A binder for this site on a DUF559 domain-containing protein from Bacteroidota has to cover exposed isoleucines and aromatic rings while accommodating the arginines, lysines and aspartates among them. Our candidate is a 78-residue minibinder that meets the site with a four-stranded sheet. All structures here, and the effects of every swap, are inferred by computation rather than measured.

Target sequence: MSDDHTPISRARKLRQRMTEEERILWQQLRNRKFLGLKFLRQHPIIYDRINYKPKYFIPDFYCDEKKLIIELDGKIHDFQKQRDQDREDILHDLGLHMLRIKNEEVNSDIIGVLHKIKQFIQLLDSP

Starting binder, our first parent sequence: MKPEDIPYVAVREAKNIEELMESARRRVREVAEENGSEVYEEVDGDALLLEFRAGGKEWFIMPHKDEDGELAASVFKR

Predicted starting complex, target first:
């Protein structure tokens, strides 16, 4: 079956659906509602191209202004085979900072999740 | 112009996604030519990916229109 397999097209397909946890957090982040920062949902990050094939990943949420990725626990199948080898090196090479949040936290304490994100951003802004 | 400045300049110049893509292409071509680099381009709907080399690094710039309708461009380097 011939399908469009670009990072952009795959990201667009992922944006057509949301988990409940993604929806809850997105409602708090979208439209610059959180700290005036622009967050993107399911935005592809391309970091290499080998034999004309892009190497990329698609985080749940991304803020370019802070180079901040937010990922909800248990939703990233594309990273399973790279976990031990390349992940931290790729993030470091791209200057990206990752904050992992459990789905359980989103479901039970969205206010606490927002506080955790704010504290993480404050650490990125200060020594 | 530095590659990391291209998103800001292109977004500021553009009134719509077509102008954003056109401005980003022009700016990337200028930088790529100064660095002896070809430009790889991929377009899909309201998003464009531009890849080129500058300053000993590979650059990935993605002009797009986001879910809220805002014109934007992300930039990554390696």
């Amino acid at each position: 079956m011939s399908d469009d397999h670009t990072p952009i097209s795959r990201a667009r397909k992922l944006r057509q659906r949301m988990t409940e946890e993604e929806r809850i957090l997105w409602q708090q982040l979208r439209n610059r509602k959180f700290l005036g920062l622009k967050f993107l949902r399911q935005h592809p990050i391309i970091y290499d191209r080998i034999n004309y094939k892009p190497k990329y990943f698609i985080p749940d949420f991304y803020c370019d202004e802070k180079k901040l990725i937010i990922e909800l626990d248990g939703k990233i199948h594309d990273f399973q085979k790279q976990r031990d080898q390349d992940r931290e090196d790729i993030l470091h090479d791209l200057g990206l900072h990752m904050l992992r949040i459990k789905n359980e936290e989103v479901n039970s304490d969205i206010i606490g999740v927002l506080h955790k994100i704010k504290q993480f951003i404050q650490l990125l802004d200060s020594p | 112009m530095k590659p990391e400045d291209i998103p800001y300049v292109a977004v500021r110049e553009a009134k719509n996604i077509e102008e954003l893509m056109e401005s980003a292409r022009r700016r990337v071509r200028e930088v790529a030519e100064e660095n002896g680099s070809e430009v790889y381009e991929e377009v899909d709907g309201d998003a464009l990916l531009l890849e080129f080399r500058a300053g000993g690094k590979e650059w990935f710039i993605m002009p797009h229109k986001d879910e809220d309708g805002e014109l934007a461009a992300s930039v990554f380097k390696r």

Take E51S+H64V first. Binder E51, on strand 2, forms a salt bridge with target R49, and H64, on strand 3, rests against target H43. One would expect this variant to bind about as tightly as the parent sequence, which stays. S51 hydrogen-bonds to target R49, and V64 touches target L40 and H43, so added nonpolar contact may offset lost salt bridges.

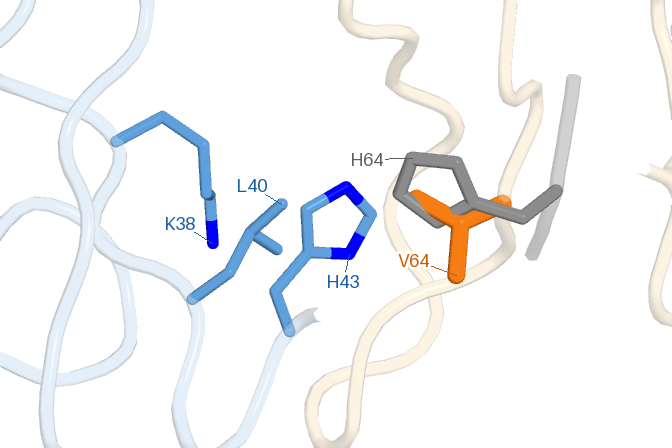
H64V beside target K38, L40 and H43, with the old side chain gray, the new one orange and target residues blue. In every panel, a dashed line is a polar contact in that particular model; only those that persist from model to model count as bonds in the text.

H64E puts an acid in place of that histidine beside target H43. The predicted result is a loss of binding relative to the parent sequence. E64 hydrogen-bonds to H43, but binder F60 loses target Y47 and D48. A charge may be costly to bury here.

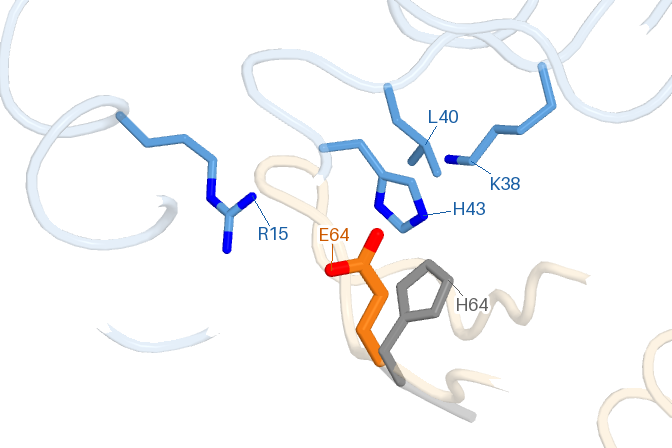
H64E with target R15, K38, L40 and H43.

D44F replaces a strand 1 aspartate that touches target I8 and pairs with target R12, near the like charge of target D4. Modelled binding moves downward. F44 lies against target T6 and I8 and keeps the backbone hydrogen bond to R12, which apparently cannot repay the missing salt bridge.

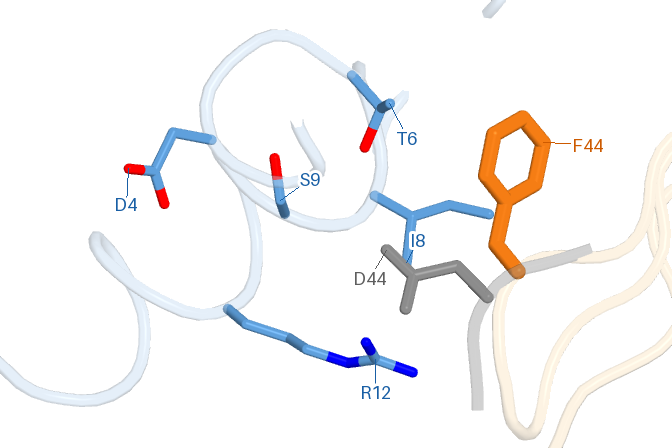
D44F with target D4, T6, I8 and R12.

In M62F+E67S, the strand 3 methionine starts against target I8 and P44, while the loop glutamate touches target R15 and pairs with target R41. The predicted effect on binding is strongly negative. The variant cannot be placed reliably on the target. Crowding and a lost charge pair are both plausible, but the swaps are not separated.

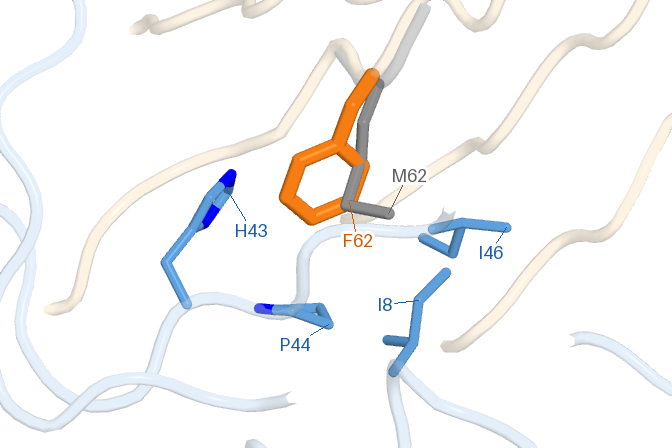
M62F laid onto the parent's pose, with target I8, H43, P44 and I46.

Y40T+S74A alters a strand 1 tyrosine lying against target R49 and a strand 4 serine hydrogen-bonded to target H43. Following these swaps, computed binding is sharply reduced. No dependable pose emerges, and either the missing ring or the missing serine hydroxyl could be responsible.

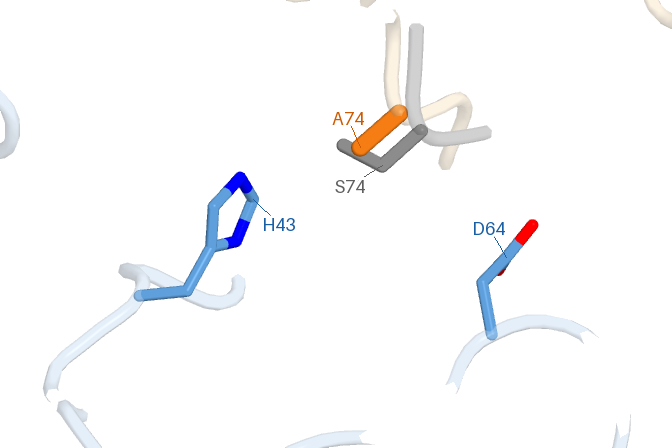
S74A with target H43 and D64.

L49M changes the strand 2 leucine that covers target I46. The prediction is a regression from the parent sequence. M49 still reaches I46, but binder D44 loses target I8 and binder E67 loses target R15. Branched leucine may seat the sheet better than flexible methionine.

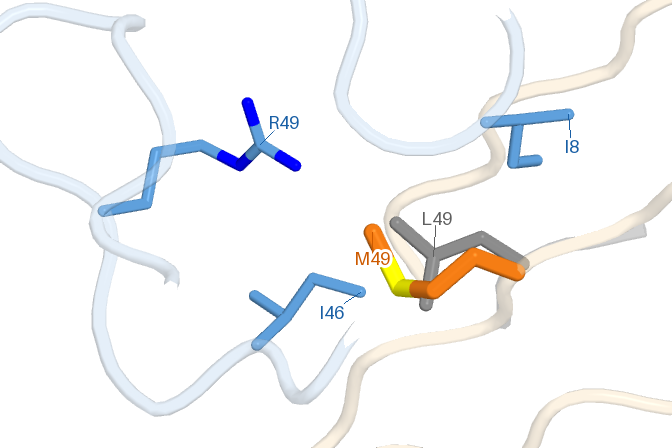
L49M with target I8, I46 and R49.

E58R reverses a strand 3 charge close to target D48. One would expect this variant to bind more tightly than the parent sequence. R58 forms a salt bridge with D48 and touches target R49, so repulsion has likely become attraction. E58R is carried forward.

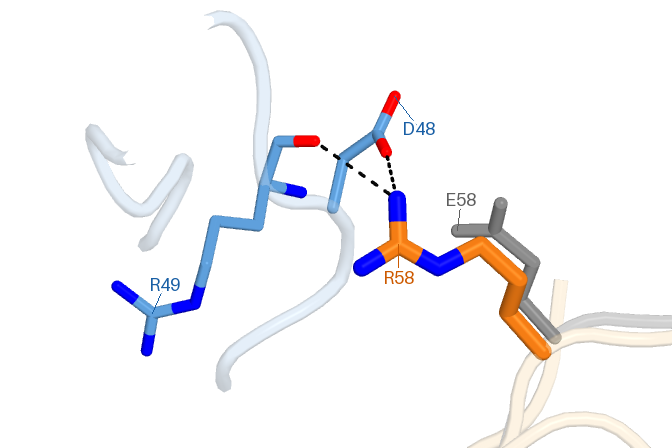
E58R with target D48 and R49.

F60Y+M62Q changes two strand 3 residues: F60 spans target I46, Y47 and D48, and M62 meets target I8 and P44. Predicted binding shows a loss against the parent sequence. Y60 and Q62 hydrogen-bond to the target backbone at D48 and P44 respectively, but Q62 leaves I8. The new bonds may not repay the cost of burying polar groups.

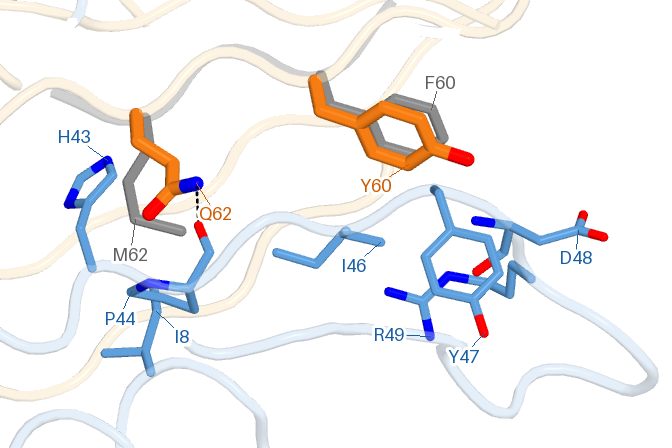
F60Y+M62Q with target I8, H43, P44, I46, Y47 and D48.

M62Q+E70Y combines that methionine swap with replacement of a strand 4 glutamate paired with target R32 and K38. Per the model, binding moves far downward. Q62 behaves as before, while Y70 only grazes target N31. Losing both salt bridges probably contributes, although E70Y is not tested alone.

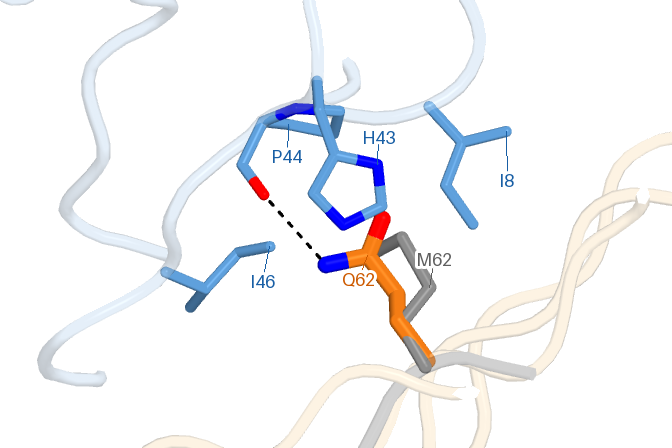
M62Q with target I8, H43, P44 and I46.

R78N shortens the binder's terminal residue, which lies against target Y47 and L94 and pairs with target D48. The expected effect on binding is negative. N78 keeps L94 and hydrogen-bonds to the Y47 backbone, suggesting that arginine's charge and reach are what matter.

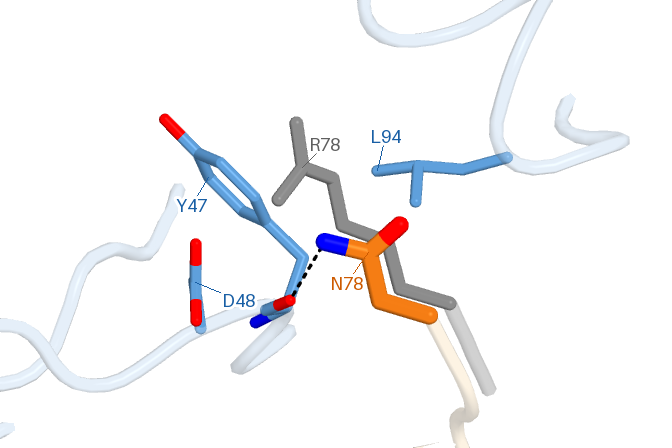
R78N with target Y47, D48 and L94.

A47I enlarges a strand 2 alanine touching target I8. After this swap, predicted binding is essentially unaltered, and the parent sequence stays. I47 still touches I8. New contacts elsewhere may balance losses such as the backbone hydrogen bond from binder D44 to target R12.

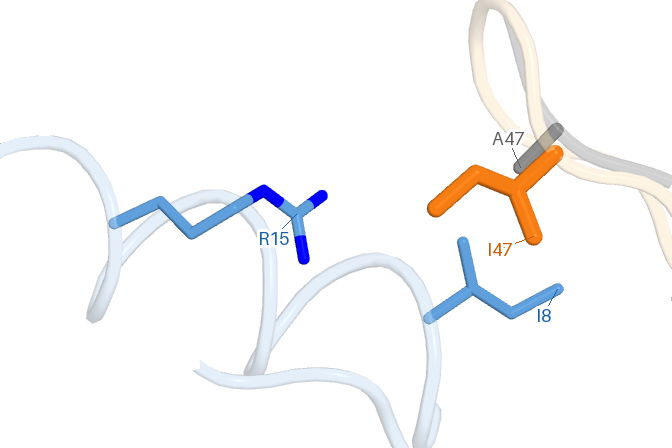
A47I with target I8 and R15.

In E42L+F76N, the strand 1 glutamate starts hydrogen-bonded to target T6, and the strand 4 phenylalanine sits against target I45, Y62 and L96. The prediction is an improvement on the parent sequence. L42 rests on T6, N76 hydrogen-bonds to Y62, and binder M62 gains target I46. Either swap could explain the result, and both are carried forward.

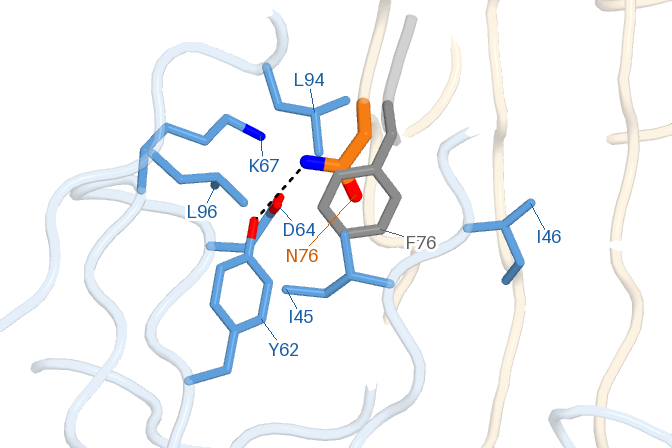
F76N with target I45, Y62, D64 and L96.

V9P changes a residue in binder helix 1 that has no lasting contact with the target. One would expect tighter binding than with the parent sequence. P9 has no lasting contact either, and some are lost elsewhere, so contacts do not explain the gain. V9P joins the parent sequence.

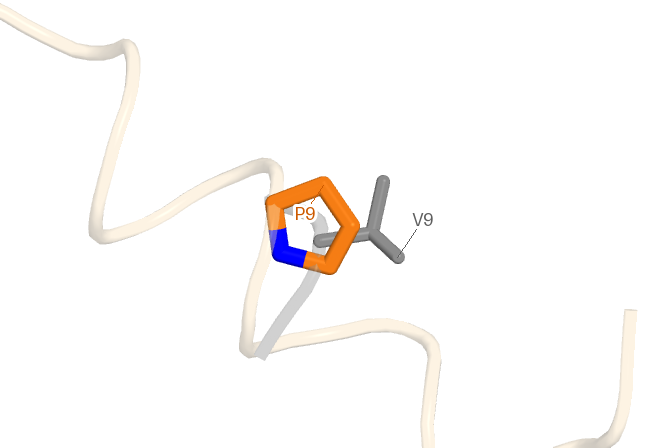
V9P, with no target residue close enough to draw.

D46G removes a binder loop side chain that only brushes target R12. The computed result is a loss of binding relative to the parent sequence. G46 makes no consistent contact, although binder D66 and E67 gain some. Glycine may loosen the loop, or the acid may offer longer-range attraction.

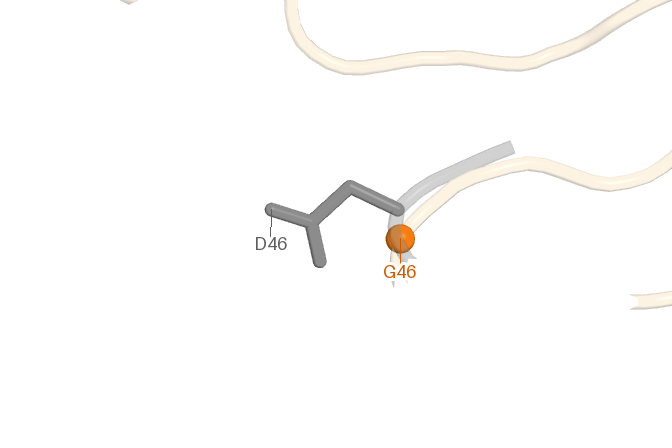
D46G, with no target residue near enough to show.

M62Y replaces the methionine now nestled against target I8, H43 and P44. Modelled binding moves downward. The tyrosine keeps those partners, but binder H64 loses target H43 and binder E70 loses its bridge to target R32. The rigid ring may displace its neighbours.

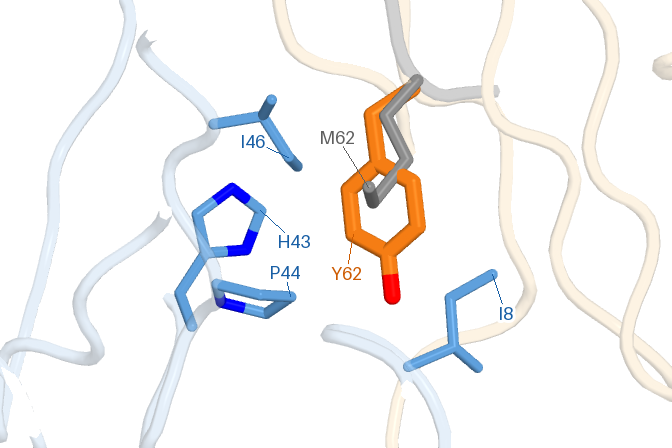
M62Y with target I8, H43, P44 and I46.

F60Y+H64V changes the phenylalanine over target I46, Y47 and D48 and the histidine against target H43. The predicted effect on binding is strongly negative. The binder shifts, leaving Y60 with only I46 and V64 with glancing contacts. Since H64V is tolerated alongside E51S in an earlier parent, F60Y or the combination is the likelier cause.

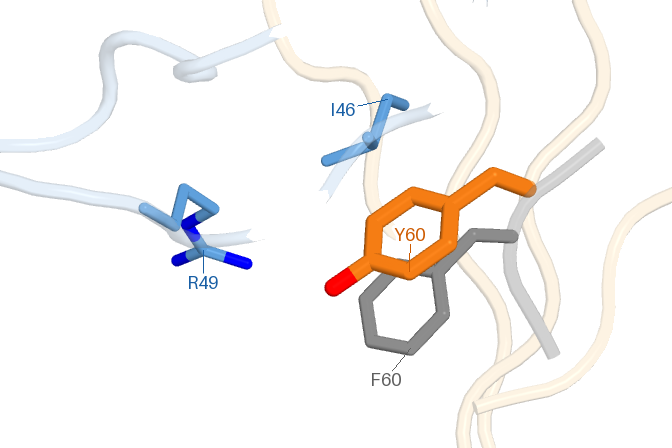
F60Y with target I46 and R49, the old binder laid onto the new pose.

The best design is V9P+E42L+E58R+F76N, with a confidently modelled interface and far better predicted binding than the start.

Its sequence: MKPEDIPYPAVREAKNIEELMESARRRVREVAEENGSEVYELVDGDALLLEFRAGGKRWFIMPHKDEDGELAASVNKR

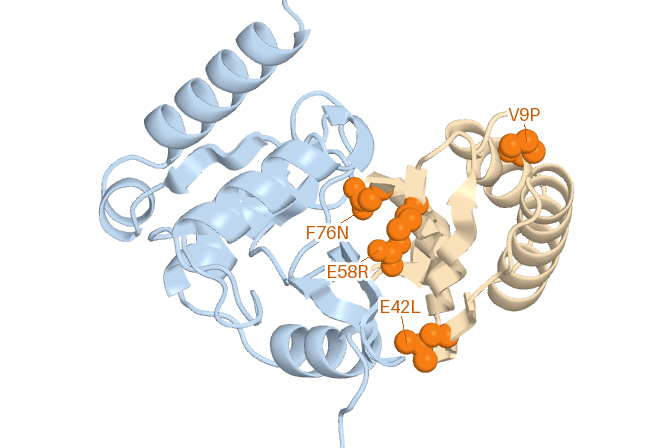
The whole final complex, target pale blue and binder pale orange, with side chains that differ from the start as orange spheres.

For this target, the predictions favor a nonpolar centre, with binder L49 and F60 over target I46 and a flexible M62 against target I8, H43 and P44. Around it they favor complementary charge: arginines at binder 58 and 78 for target D48, and acids at binder 44 and 70 for target R12, R32 and K38. Binder D66, E67 and D68 extend that pairing to target K38, R41 and R30. Binder L42 with N76 is favored as a pair, and P9 for reasons that remain unclear.

On the binder, the predictions argue against acids at 58 or 64, methionine at 49, glycine at 46, and giving up the charges at 44, 70 or 78. Every variant with a ring or glutamine at 62, or tyrosine at 60, also fares worse, although these, like the one at 70, mostly carry a second swap.